The starting design was a nanobody (VHH) of 118 residues, modelled against a phosphopantetheine-binding protein from Methylotenera. It sat with CDR3 and one face of its framework against a helix and a neighbouring loop of the target. All structures and effects described here come from a prediction model rather than from measurement, and real binding may differ.

Target sequence: MTINEKKIPSVEEVSNALAKMIADKMEIDITTVLPESNLQELGLDSLDTFDIIFSAEDYFKIKVPNDQVKITTLQDVAVLVHQLILSQKS

Starting nanobody: QVKLEESGGGLVQAGGSLRLSCAASGRSLRNSDVGWFRQTPGKERELVAAIRAEDGRTHYADSVKGRFTISRDNAKSTVYLQMNSLKPEDTAVYYCAAHDHDTGELYWGPGTQVTVSS

Here is the predicted structure of the unmutated complex.
């Protein structure tokens, strides 16, 4: 029986991966990085936010299109990334 | 809606210079942080240079410090990347990206190719 290498993570699994990326970058406890957390209030500036999005591109092997996106919380990034995984890997 | 478009890319010999432009239309870049990123095939996009809104603070990747300069002209809603002393390893597609603090929106342009020949 072959495990399908195209396993699609849930939005929660995506959020957890992004939370780890953020916690590592900001050197804070991952338990303080919640889906509803405001990224600016966690201390991320605009460049940090771009870095997280582009790290997600590499980690999940997706391409974030050059459309305008509104990003305020961790959940905003997680939903965006999850939708891209679904559309680009299905 | 804000539109970003990069220009000024092309083919240049090693040691040469190029000036990239990132033009915004529809809204001022006054309240936007702007960054230049580059990507080679098979790699993630990497930050090259950035300029903050209002205070104009700049940041550069170690690989380009002393060679590249980012600047902003808010009257023209344009950000520039002056690239000097170019090397073959600078060959990439260059993207400008913006985070508009008024709207919370992030966006980037379609990219411009820079090719540095030896």
């Amino acid at each position: 029986m072959t495990i399908n290498e195209k396993k699609i993570p849930s939005v929660e699994e995506v959020s957890n991966a992004l939370a780890k990326m953020i916690a590592d970058k900001m050197e804070i406890d991952i338990t303080t990085v919640l889906p509803e957390s405001n990224l600016q209030e966690l201390g991320l500036d605009s460049l940090d936010t771009f870095d997280i999005i582009f790290s997600a591109e590499d980690y999940f092997k997706i391409k974030v299109p050059n459309d305008q996106v509104k990003i305020t919380t961790l959940q905003d990034v997680a939903v965006l990334v999850h939708q891209l995984i679904l559309s680009q890997k299905s | 809606q804000v539109k970003l478009e990069e220009s000024g890319g092309g083919l240049v010999q090693a040691g040469g210079s190029l000036r990239l432009s990132c033009a915004a239309s529809g809204r001022s870049l006054r309240n936007s942080d702007v960054g230049w990123f580059r990507q080679t095939p098979g790699k993630e996009r990497e930050l090259v240079a950035a300029i903050r809104a209002e205070d104009g603070r700049t940041h550069y990747a170690d690989s380009v410090k002393g060679r590249f300069t980012i600047s902003r002209d808010n009257a023209k809603s344009t950000v520039y990347l002056q690239m000097n002393s170019l090397k073959p390893e600078d060959t990439a597609v260059y993207y400008c990206a913006a985070h508009d603090h008024d709207t919370g929106e992030l966006y980037w342009g379609p990219g411009t190719q820079v090719t540095v020949s030896s």

Residues are numbered sequentially along each chain, not by an antibody scheme. The target's Phe50 lay among the binder's Phe37, Ala97, His99, Leu106 and Trp108, and its Phe54 met the binder's Phe37 and Arg45. The binder's Asp33 and His99 hydrogen-bonded to target Ser46, while its Arg45 and Arg52 formed salt bridges with target Glu57 and Asp45, respectively. CDR3 ran alongside the target loop spanning Val64 to Thr72.

Gly104→Asn, in CDR3, was predicted to strengthen binding. The glycine had only grazed the target's Val69, Lys70 and Ile71, whereas asparagine hydrogen-bonded to the Ile71 backbone and to Thr72. The binder's Glu105 also came to rest against target Gln68 and Lys70, although His99 lost its contact with target Phe50. A side chain able to reach the target loop probably helped to secure this stretch of CDR3. The mutant became the parent sequence.

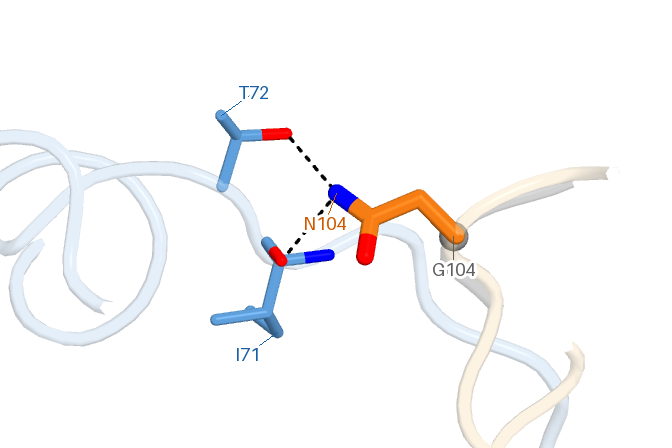
Gly104→Asn beside target Ile71 and Thr72, with the old side chain in gray, the new one in orange and target residues in blue. These views use one predicted model apiece and draw its polar contacts as dashes; the text goes by what most predictions agree on, which may be fewer bonds.

Leu106→Ser, also in CDR3, was expected to reduce affinity. Leucine had lain against the target's Thr49, Phe50, Val69 and Ile71, with a main-chain hydrogen bond to Val69. Serine kept that bond but packed only against Phe50, and hydrogen bonds from the binder's Gln39 and Arg45 to the target loop disappeared. A small polar side chain probably left this largely hydrophobic pocket underfilled. The parent sequence was kept.

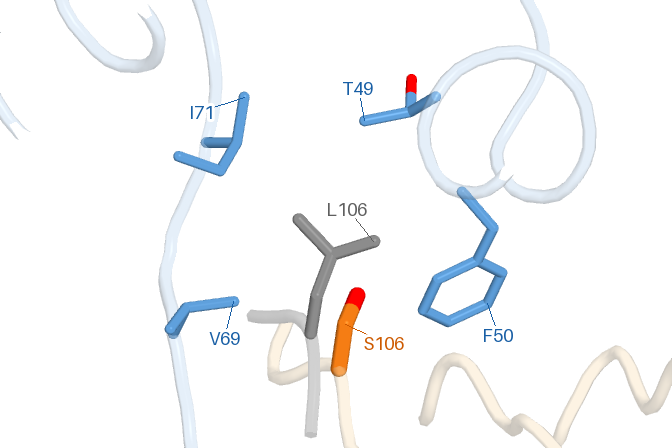
Leu106→Ser with target Thr49, Phe50, Val69 and Ile71.

With Leu106→Asn, the nanobody was far less likely to bind, by the model, and the mutation was discarded. No reliable pose emerged, so new contacts could not be assigned. Asparagine is close to leucine in size, which suggests that the difficulty lay in placing a polar amide among the target's nonpolar side chains.

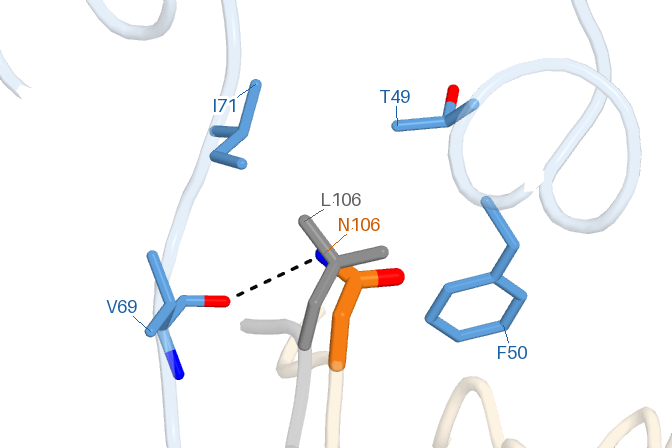
Leu106→Asn with target Thr49, Phe50, Val69 and Ile71.

The CDR3 combination Ala97→Glu + Glu105→Gln + Tyr107→Arg was predicted to weaken binding and was not retained. The nanobody adopted a different pose. Ala97 had touched target Phe50, but Glu97 lay near the like-charged target Asp45. Glu105 had contacted target Gln68 and Lys70, and Tyr107 had leaned on Gln68, yet neither replacement held a stable contact. Introducing a charge next to Phe50 may have displaced the binder, but the mutations could not be judged separately.

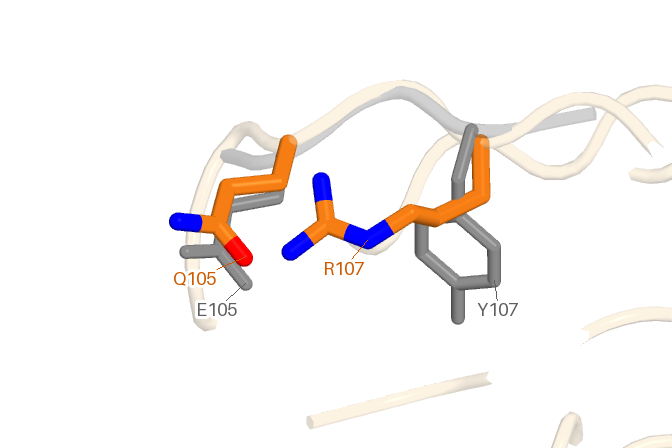
Glu105→Gln and Tyr107→Arg, with the previous binder superposed on the new pose and no target residue near enough to draw.

Leu106→Asp was predicted to be very harmful, and leucine stayed in the parent sequence. The model could not place this mutant with confidence. Burying a carboxylate where leucine had met the target's Phe50, Val69 and Ile71 would mean stripping it of water with no positive partner in the pocket, a likely reason for the result.

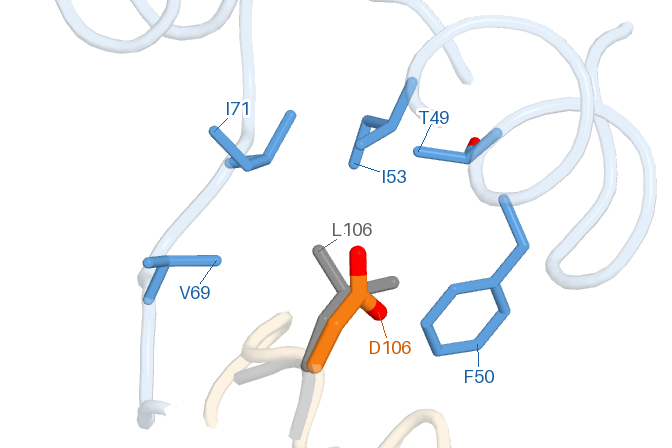
Leu106→Asp superposed on the earlier pose, with target Thr49, Phe50, Ile53, Val69 and Ile71.

Asn104→Leu left the expected affinity about the same. Leucine gave up the hydrogen bonds to target Ile71 and Thr72 and lay against target Lys70 instead, while the binder's Gln39, Arg45 and Glu105 each lost contact with part of the target loop. The asparagine's hydrogen bonds therefore seemed dispensable, perhaps because nonpolar contact with the lysine's hydrocarbon stem could substitute for them. Asn104 was retained.

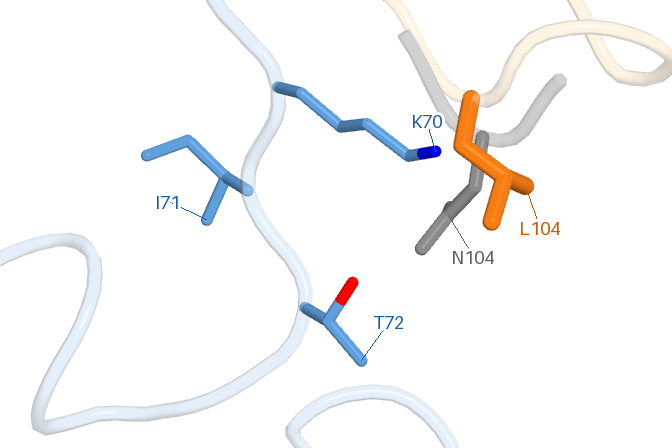
Asn104→Leu with target Lys70, Ile71 and Thr72.

In CDR1, Asp33→Glu was predicted to be harmful and was set aside. Glutamate touched and hydrogen-bonded to target Ser46 just as aspartate had, and the binder's Asn104 and Trp108 even gained hydrogen bonds to the target backbone. The contacts did not explain this outcome, although a longer, more flexible side chain may be costlier to hold in place.

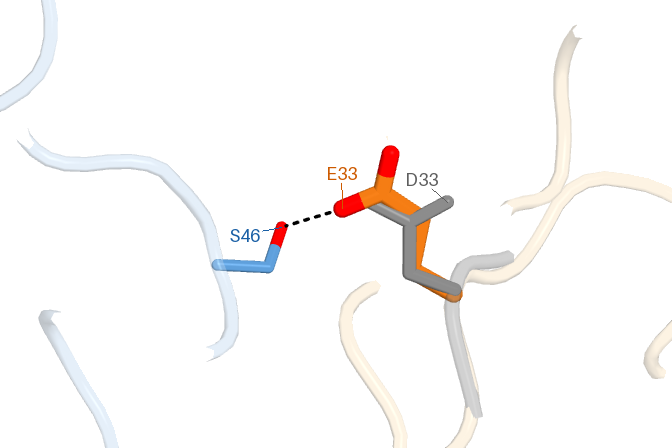
Asp33→Glu with target Ser46.

The Asp33→Leu mutant was less likely to bind than the parent sequence, by the model. The hydrogen bond to target Ser46 was gone, and in an altered pose the leucine lay against the target's Leu47, Asp51 and Phe54. Taken with the glutamate result, this suggested that the position suited a side chain that was both short and able to accept a hydrogen bond. Asp33 was kept.

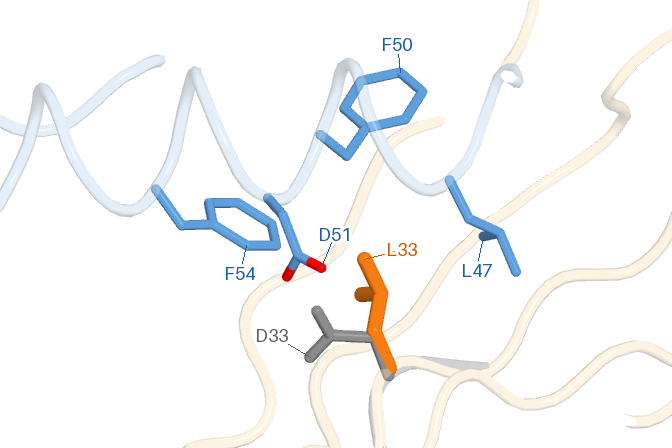
Asp33→Leu, with the previous binder superposed on the new pose and target Leu47, Phe50, Asp51 and Phe54 drawn.

Ala98→Leu, in CDR3, was predicted to be harmless but brought no gain. Both residues made only marginal contact with target Phe50, so the added bulk apparently contributed little to the interface. The binder's Trp108 reached target Phe54, while Leu106 slipped off target Val69 and the hydrogen bonds of Gln39 and Arg45 to the target loop were lost. The parent sequence was unchanged.

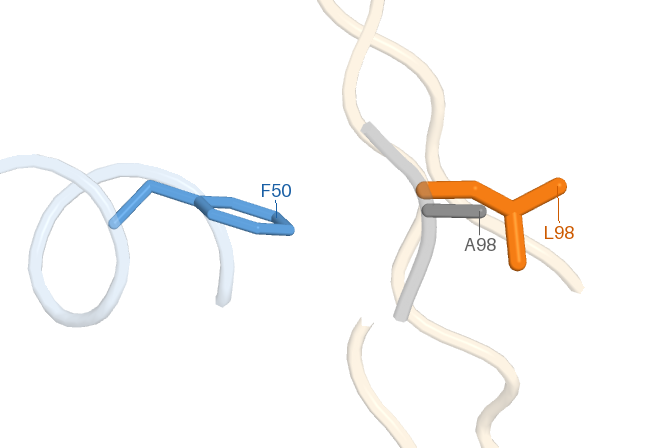
Ala98→Leu with target Phe50.

Leu106→Tyr was expected to enhance affinity. Tyrosine preserved the main-chain bond to target Val69 and the packing against Thr49, Phe50 and Ile71, though it no longer packed against Val69. Because it acquired no new partner, the contacts alone did not account for the gain. A flat, rigid ring may have filled the space beside Phe50 better than a branched chain. This mutant, carrying Asn104 and Tyr106, became the parent sequence.

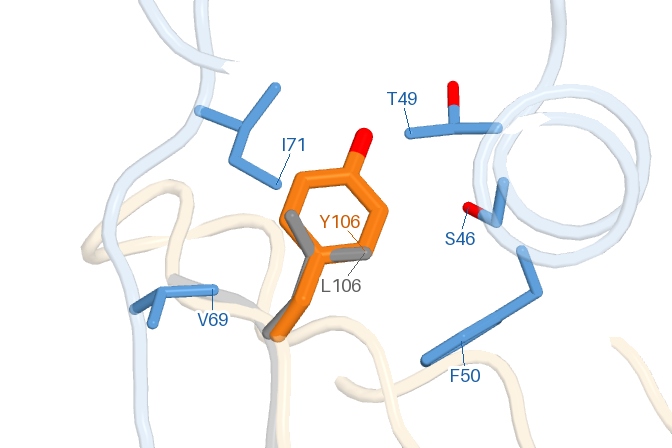
Leu106→Tyr with target Ser46, Thr49, Phe50, Val69 and Ile71.

Arg52→Lys + Ala97→Glu + Thr103→Ile was predicted to weaken binding greatly, and none of these mutations was kept. No dependable pose was obtained. In the parent sequence, Arg52 of CDR2 had paired with target Asp45, Ala97 had touched target Phe50, and Thr103 of CDR3 had brushed target Lys70. Glu97 was shared with the earlier combination that changed the pose, making a charge beside Phe50 a plausible cause, but it was never tested alone.

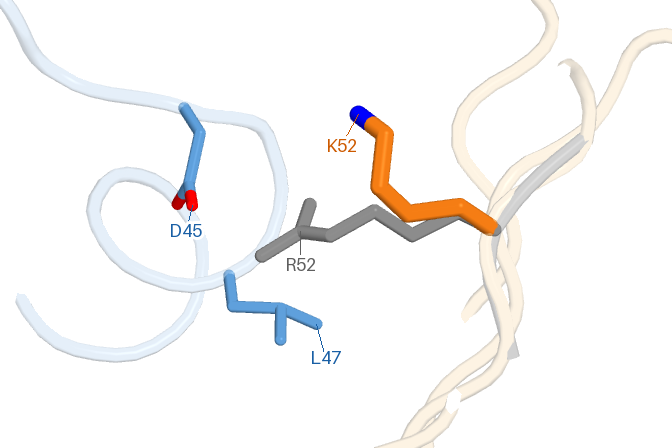
Arg52→Lys superposed on the earlier pose, with target Asp45 and Leu47.

Tyr106→Phe made no appreciable difference to predicted binding, and the parent sequence kept its tyrosine. Phenylalanine reproduced the packing against target Thr49, Phe50 and Ile71 and the main-chain bond to Val69, and the binder's Trp108 additionally touched target Phe54. The advantage over leucine therefore appeared to come from the ring, with the hydroxyl adding little.

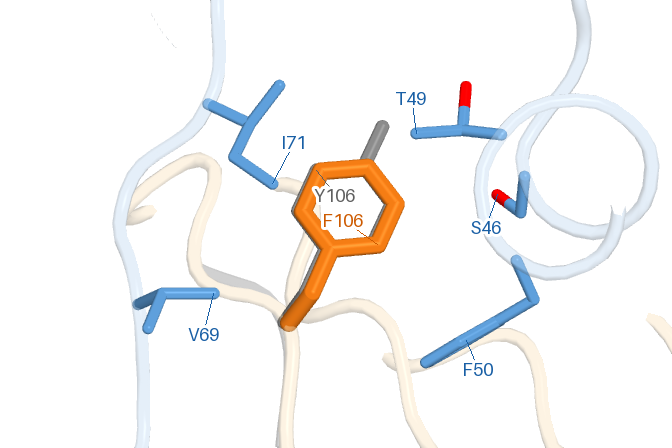
Tyr106→Phe with target Ser46, Thr49, Phe50, Val69 and Ile71.

Together, Glu105→Asp + Tyr106→Phe + Tyr107→Arg were predicted to be helpful. Glu105 had hydrogen-bonded to target Gln68 and rested against Lys70, whereas Asp105 formed a salt bridge with that lysine. Phe106 added packing against target Val69, and Arg107 touched target Asp67 as well as Gln68. Elsewhere, the binder's Thr103 gained a backbone hydrogen bond to target Lys70, His99 met target Phe50, and Trp108 met target Phe54 while losing a hydrogen bond to Pro65. Since Phe106 alone had been neutral, better charge matching along the target loop was a likely explanation, though this mutant could not apportion the credit. All three mutations entered the parent sequence.

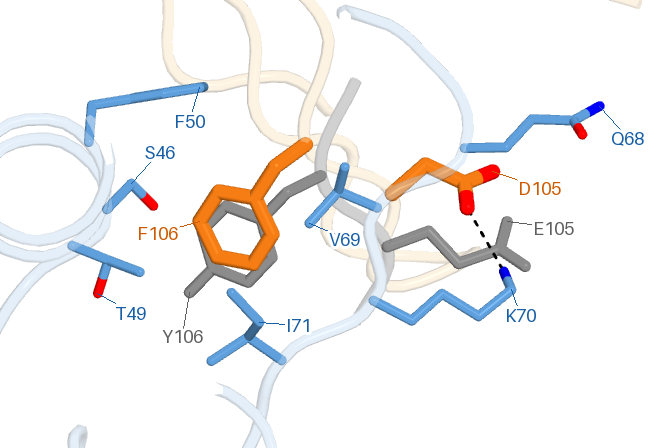
Tyr106→Phe and Glu105→Asp with target Ser46, Thr49, Phe50, Gln68, Val69, Lys70 and Ile71.

Phe106→Trp was expected to reduce affinity. Tryptophan kept the phenylalanine's contacts, extended to target Ser46 and Lys70, and hydrogen-bonded to the Ile71 backbone. However, the binder's Trp108 lost its packing on target Phe54 and its main-chain pairing with Asn66, Arg107 left target Asp67, and Arg45 approached the like-charged target Lys63. The larger ring seemed to gain local contact at the expense of its neighbours' fit, and Phe106 was retained.

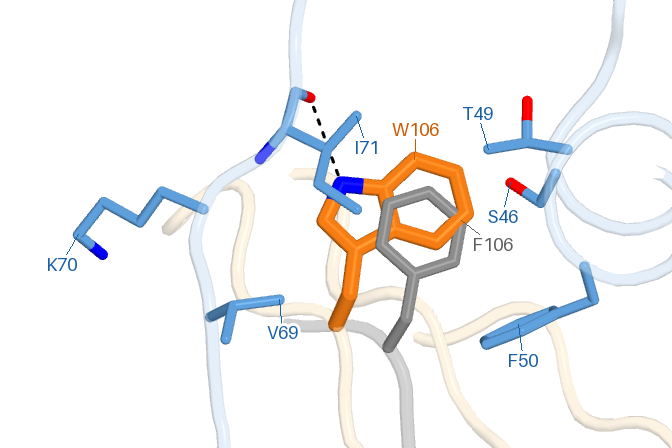
Phe106→Trp with target Ser46, Thr49, Phe50, Val69, Lys70 and Ile71.

The Gly35→Ala + Ala98→Leu + Arg107→Leu mutant was much less likely to bind, by the model, and was dropped. Position 35 in CDR1 and position 98 remained at the fringes of target Leu47 and Phe50, respectively. Leu107 kept contact with target Gln68 but not Asp67. The binder's Trp108 lost its backbone hydrogen bonds to target Asn66 and Phe106 lost contact with target Val69, although Arg45 and Asp105 made new hydrogen bonds. Leu98 had been tolerated in an earlier parent sequence, which pointed toward Ala35, Leu107 or the combination.

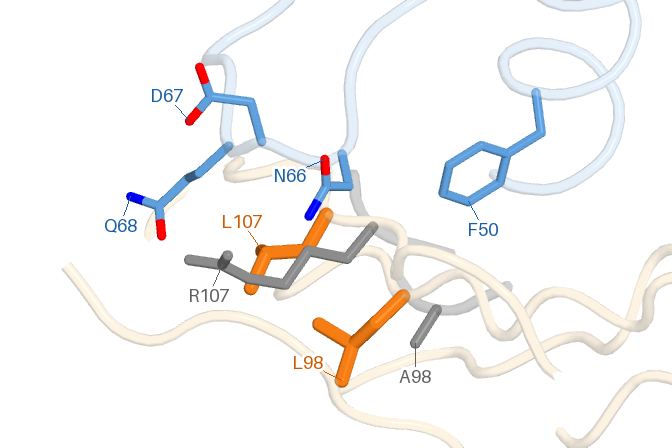
Arg107→Leu and Ala98→Leu with target Phe50, Asn66, Asp67 and Gln68.

Arg107→Tyr, a return to the starting residue, was predicted to weaken binding. Tyrosine touched target Gln68 but not Asp67. Despite some new contacts elsewhere, the binder's His99, Phe106 and Trp108 lost their packing on target Phe50, Val69 and Phe54, respectively. This single mutation showed that the model favored arginine in this background, possibly because a long, positive side chain suited the acidic Asp67, although no salt bridge was seen. Arg107 was kept.

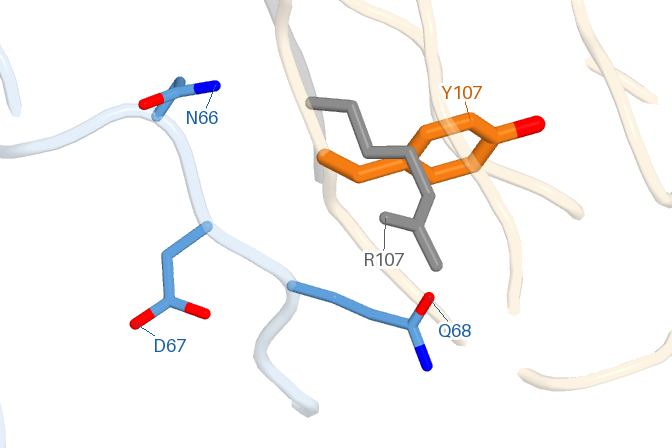
Arg107→Tyr with target Asn66, Asp67 and Gln68.

The best design overall carried Gly104→Asn + Glu105→Asp + Leu106→Phe + Tyr107→Arg, all in CDR3. Its interface was modelled with confidence, and it was predicted to bind far more strongly than the starting design.

Final nanobody: QVKLEESGGGLVQAGGSLRLSCAASGRSLRNSDVGWFRQTPGKERELVAAIRAEDGRTHYADSVKGRFTISRDNAKSTVYLQMNSLKPEDTAVYYCAAHDHDTNDFRWGPGTQVTVSS

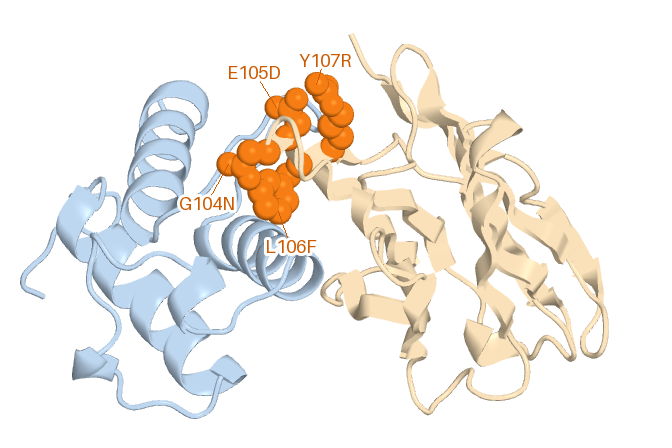
The whole final complex, with the target in pale blue, the binder in pale orange and the side chains that differ from the start as orange spheres.

The predictions favored a binder that covered the target's Phe50 and Phe54 with nonpolar groups and laid CDR3 along the adjoining loop, pairing main chains at Val69 and Asn66. Binder Phe37 and Trp108 supplied much of that cover throughout, but were never mutated. Position 106, in the pocket formed by target Thr49, Phe50, Val69 and Ile71, did best with a single aromatic ring, either Phe or Tyr. Along the target loop, the model preferred Asn or, about equally, Leu at binder position 104, and Arg at 107 beside target Asp67. Asp105 paired with target Lys70, although its own contribution was not isolated. At binder position 33, the short Asp facing target Ser46 was favored over both Glu and Leu.

The predictions argued most clearly against small polar or acidic residues at position 106, and also against the bulk of Trp there, despite its extra contacts. Enlarging Ala98 offered nothing. Glu97 beside target Phe50, and Ala35 together with Leu107, were also disfavored, though only on the evidence of combined mutations.